A minibinder against a bacterial DUF1842 domain-containing protein

The surface this binder covers is mostly beta strand, near the N terminus of a bacterial DUF1842 domain-containing protein. It offers backbone for strand pairing, with isoleucine, leucine and valine side chains in between. The 78-residue binder lays several strands along it and packs its first helix against the nonpolar side chains.

Target sequence: MGAISITGKSVGATSLKLTAGKITKTVPITVLSRNLLSYGPAEGNGLTATVNTDGSLHVTGAAARQWAGLVWTFPCPVQGTVILRSPTFIAGLTASVKFLDAKGHQLGGQAVSGSNAVAIPAGTVSLRFEILSSEATPTAKDGDFRVQLESGDTAHEWMRPDNTSLRGGGVN

Starting binder: MSKEVTIEFDSEEELEIFLLLAARFPGVTADEKGKATRIIILPDKTYTVNVEQFEDLYRRMKKALEKNGGEFVIVFDP

All the structures and binding outcomes here are computed, and none has been measured. Each mutant is made from the best design so far, the working design, and compared with it.

We begin with F25I+E71K. Binder F25 sits in a loop against target I4 and I6, while binder E71, in another loop, makes backbone hydrogen bonds with target K9 and S10 and rests on T14. If both mutations are made, binding is predicted to be better, so the pair enters the working design. I25 keeps the same partners, K71 lies by target A3 in this model, and binder I41 loses touch with target I6. These contacts do not explain the gain, and neither mutation can be credited alone.

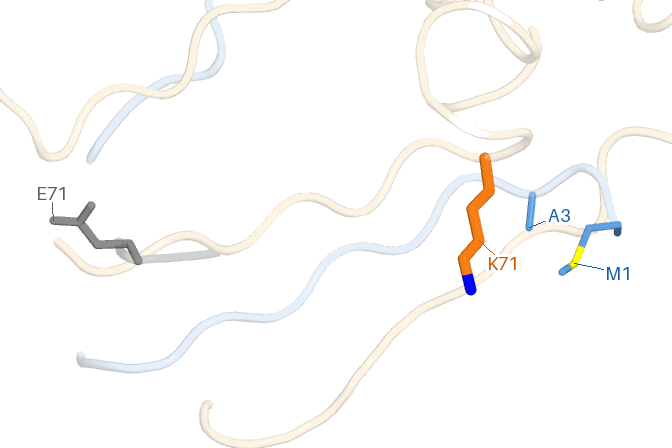
E71K near target M1 and A3, with the old binder laid onto the new pose, the old side chain gray, the new one orange and target residues blue. Each close-up shows one of several predicted models, with close polar atoms joined by dashes; the text follows the consensus of the predictions, so the two can differ.

In L19K+V51P, binder L19 of the first helix starts against target L18, and binder V51, in a loop, pairs its backbone with target G2 and touches G2, A3 and I4. The pair is predicted to be binding-neutral and is not kept. K19 still reaches target L18, presumably through its methylenes. P51, having no amide hydrogen, loses the bond to target G2, and it also leaves I4. A new backbone bond from binder V49 to target A3 may offset these and other lost contacts.

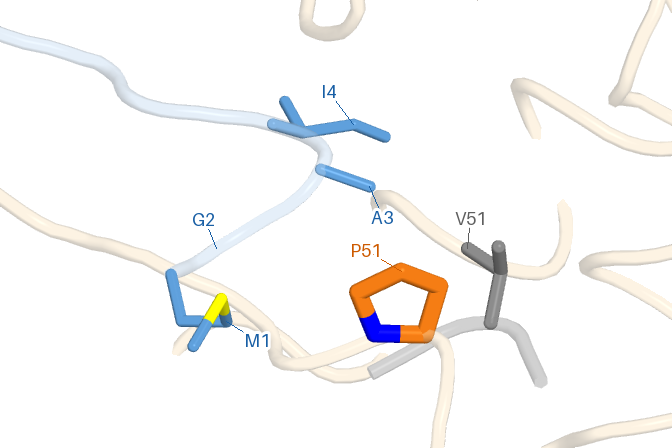
V51P beside target M1, G2, A3 and I4.

I74V trims a residue of the binder's sixth strand that pairs with target S5 and T7 and leans on I6. The mutant is expected to bind no differently, so I74 stays. Valine keeps the pairing but no longer reaches target I6, which suggests that the extra methyl contributes little.

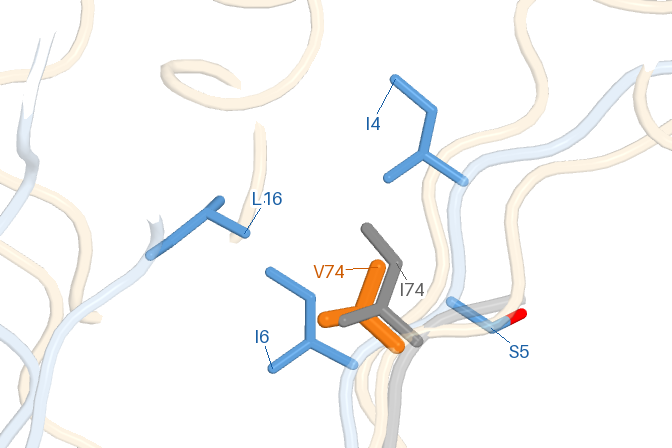
I74V with target I4, S5, I6 and L16.

P43A changes the loop between the binder's third and fourth strands, where the proline rests on target V31. With alanine here, modelled binding is better, and the mutation is carried forward. A43 makes a backbone hydrogen bond with target L32 and touches M159, while nearby binder I41 settles against target I6 and G8. Probably the freed amide and a less constrained backbone let the strand pairing extend into the loop.

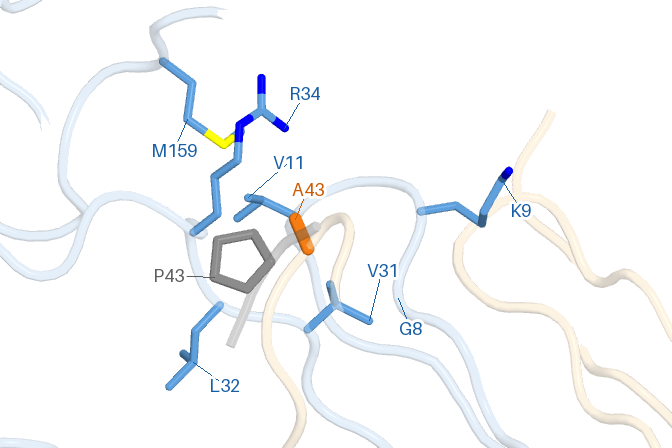
P43A among target residues including V31, L32, R34 and M159, with the old binder laid onto the new pose.

Y58R replaces a tyrosine of the binder's second helix that lies against target G2. This is a predicted gain for binding, and R58 joins the working design. The arginine only grazes target M1 and G2, while binder V49 gains contact with target I4. No salt bridge appears to account for the result. A flexible side chain may accommodate the target's N terminus better than a rigid ring, but that is conjecture.

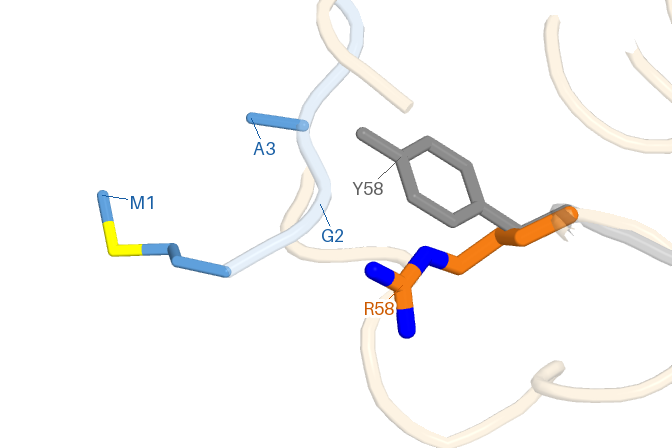
Y58R next to target M1, G2 and A3.

R38A+V73N alters two binder strands. R38 just brushes target V27 and P28, whereas V73 pairs with target T7 and lies against K9. By prediction, the pair makes the binder hold the target no differently, and it is set aside. A38 is as peripheral as the arginine was, and N73 gives up both partners for a glancing contact with target S5. The contacts do not show why that loss is tolerated.

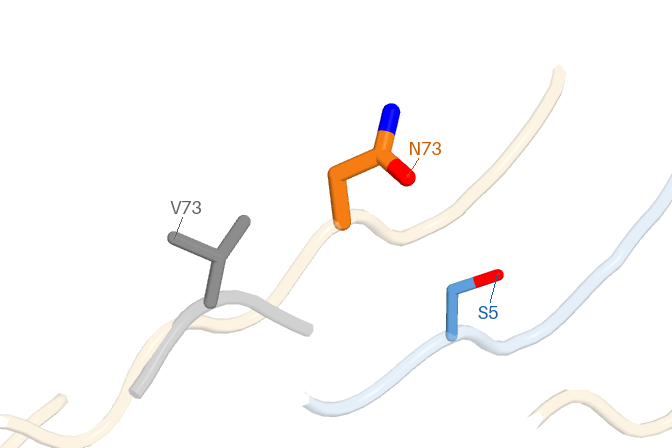
V73N near target S5, with the old binder superposed on the new pose.

F9L falls in the binder's first strand, where the phenylalanine covers target L18 and its backbone pairs with T19. If leucine is put here, computed binding is comparable, and F9 remains. The backbone bond survives and the contact with target L18 goes. Binder I7 and the first helix also cover that leucine, so the ring may be partly redundant.

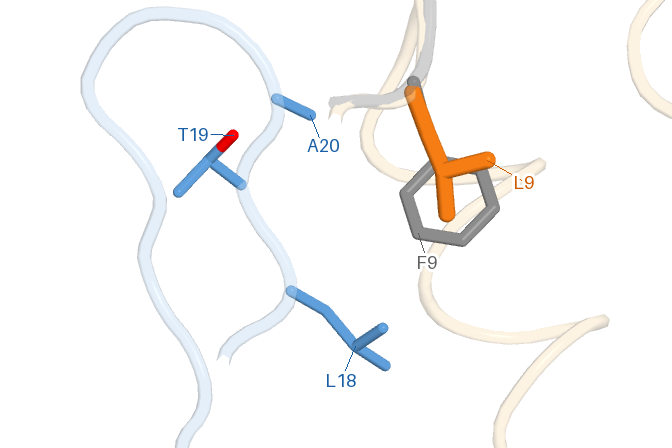
F9L alongside target L18, T19 and A20.

G70Y puts a ring on a binder loop residue at the fringe of target K9 and S10. It is binding-neutral in the model and is not adopted. The tyrosine stays on the fringe, apparently finding nothing to fill. Binder N68 and G69 gain hydrogen bonds to target K9 and binder V49 loses its packing against target I4, with no evident net effect.

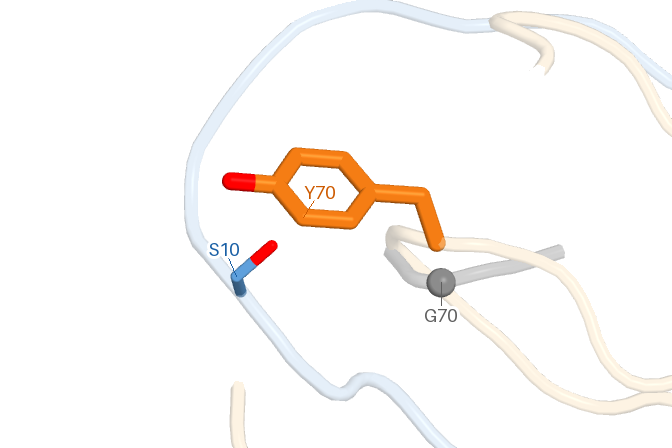
G70Y close to target S10.

V49S changes a residue of the binder's fourth strand that meets target I4 through both backbone and side chain. The mutant is predicted to bind much as before, so the valine stays. Serine keeps the pairing and adds hydrogen bonds to the backbone of target A3 and I4, while binder V51 lets go of target G2. The polar contacts may roughly repay the lost packing.

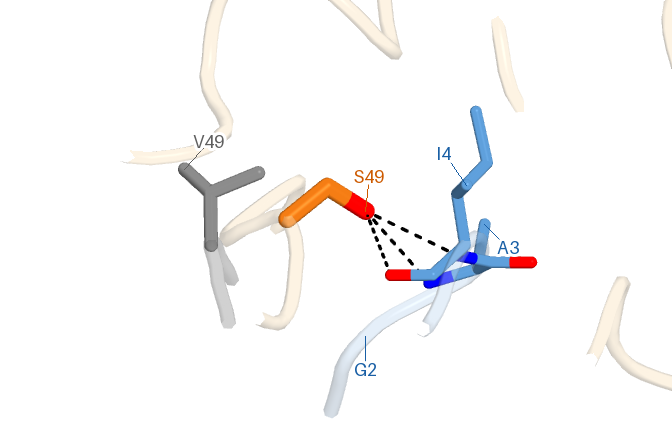
V49S with target G2, A3 and I4.

F76L returns to the binder's sixth strand, where the phenylalanine hardly reaches target A3 and I4. With this mutation, binding is expected to be comparable, and the working design stands. L76 is modelled in quite another place, paired with target T7 and K9 and against T14 and I29. Binder F72 otherwise covers those last two, so the strand seems to have shifted register, exchanging one nonpolar occupant for another.

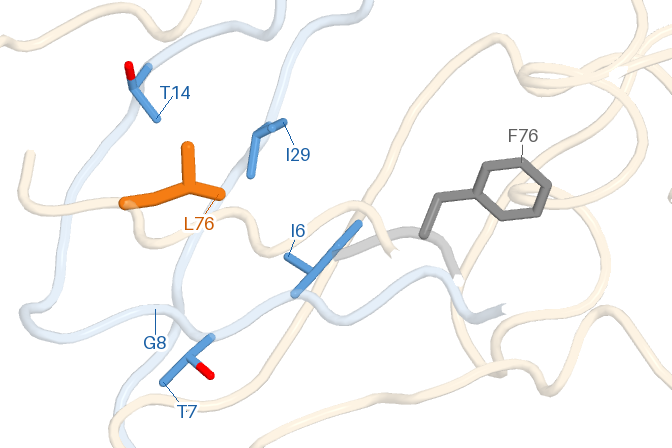
F76L with target I6, T7, G8, T14 and I29, the old binder laid onto the new pose.

Y47I removes a ring from the binder's fourth strand, at a residue that both pairs with and packs against target I6. The change is computed to be binding-neutral and is left out. I47 retains only the backbone pairing, and binder K45 gains a salt bridge to target E150. Either that bridge compensates, or the backbone matters more here than the ring.

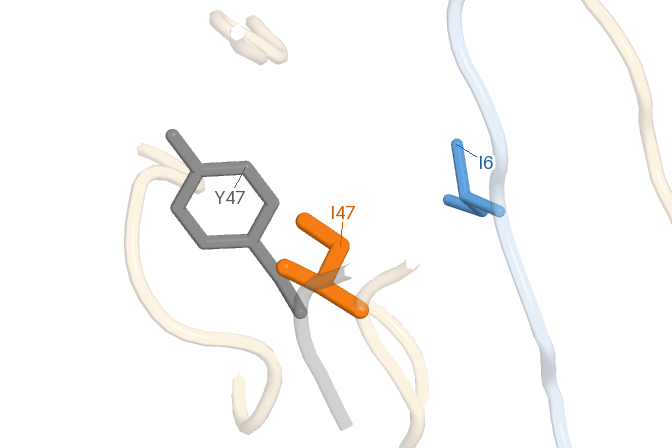
Y47I beside target I6.

F72Y adds a hydroxyl to a ring in the binder's sixth strand that nestles among target I6, T14, L16 and I29. The model has this mutant binding no differently, and F72 is retained. Yet Y72 makes no consistent contact with the target. A hydroxyl could be unwelcome in so nonpolar a site, but the contacts leave the unchanged outcome unexplained.

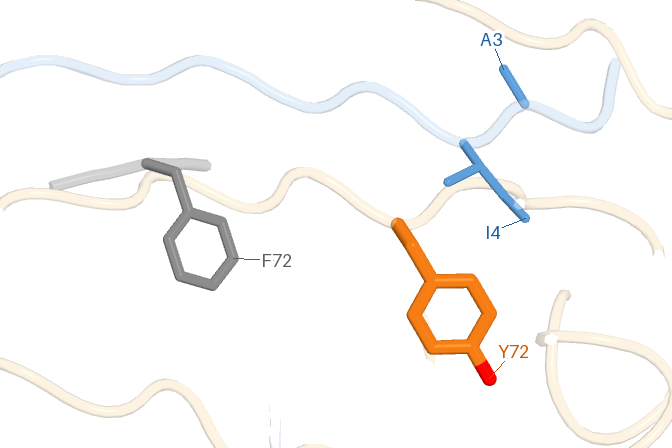
F72Y with target A3 and I4, the old binder superposed on the new pose.

V49I+R58Y enlarges the binder valine that pairs with and rests on target I4, and restores tyrosine where binder R58 skims target M1 and G2. If both are made, binding is predicted to be poorer, so neither is kept. I49 holds the backbone bond but loses the packing, binder V51 picks up target I4, and Y58 scarcely meets target G2. Given the result for Y58R alone, the tyrosine is the likelier cause, although I49 may contribute.

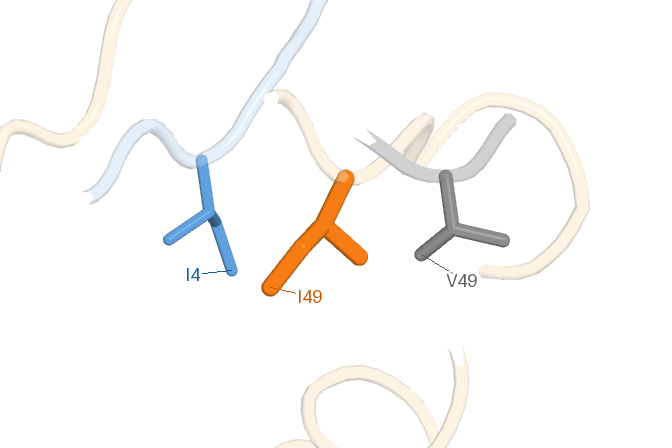
V49I next to target I4.

V5D puts a charge in the binder's first strand, where the valine pairs with target S15 and K17 and touches L16. It comes out binding-neutral in the prediction and is not taken forward. D5 keeps only the backbone bond to target K17, understandably for a carboxylate beside a leucine. New contacts from binder E52 to target M1 and binder P78 to target S10 may compensate.

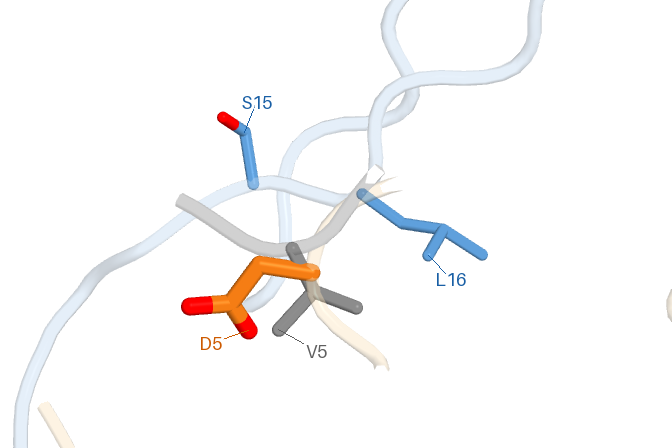
V5D with target S15 and L16.

I74H changes a binder residue that, in the present working design, only lightly touches target S5, I6 and L16. Histidine is expected to leave binding about the same, and it is not kept. H74 pairs its backbone with target S5 and T7, while binder I7 loses contact with target L18. Since valine was also tolerated, this position seems to ask little of its side chain.

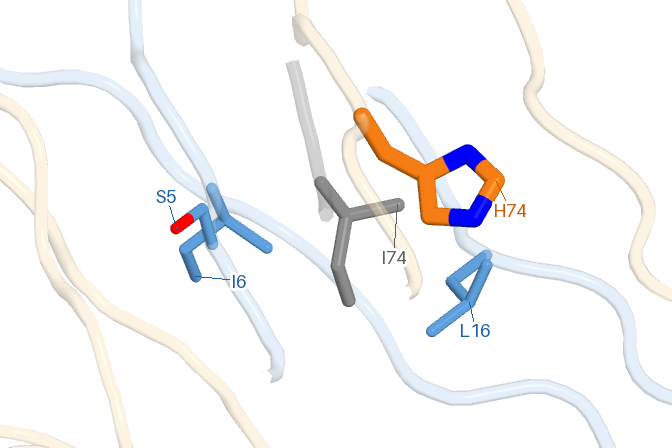
I74H near target S5, I6 and L16.

The best design overall carries F25I+P43A+Y58R+E71K and is predicted to bind far better than the start, with a confidently modelled interface.

Final binder: MSKEVTIEFDSEEELEIFLLLAARIPGVTADEKGKATRIIILADKTYTVNVEQFEDLRRRMKKALEKNGGKFVIVFDP

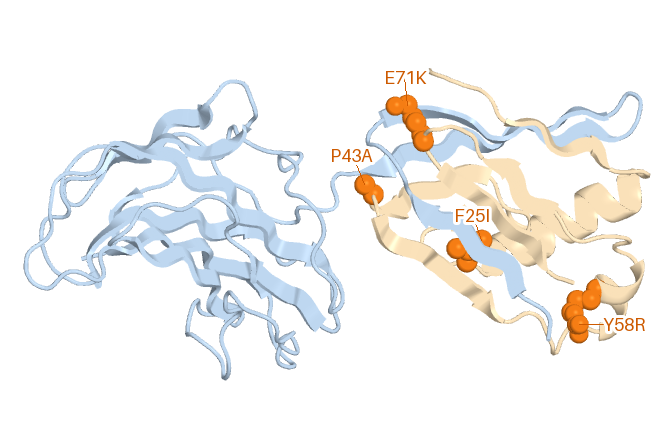
The whole final complex, with the target pale blue, the binder pale orange and the side chains that differ from the start as orange spheres.

What the predictions favor against this target is extensive backbone pairing. Binder V5, I7 and F9 run along target S15 to T19, and binder I39, I41 and A43 along target P28 to L32. Binder D44 to V51 and K71 to D77 flank the target's N-terminal strand, with K71 now beside target K9 and S10. The sixth strand shifts between models, so its exact register deserves less trust.

Around that framework, the favored design uses nonpolar side chains: binder I7, L15 and F18 over target L18, and binder I25, I39, I41 and F72 around target I6. At the rim, binder D44 forms a salt bridge with target R34. Most of these positions were never varied, so the case for them rests on modelled contacts.

The clearest predicted preferences are for alanine, with its free amide, over proline at binder position 43, and for arginine over tyrosine at 58. I25 and K71 are supported only as a pair. The predictions argue for avoiding P43 and Y58, and they offer no reward for added bulk at binder position 70 or for the side-chain swaps tried along the paired strands.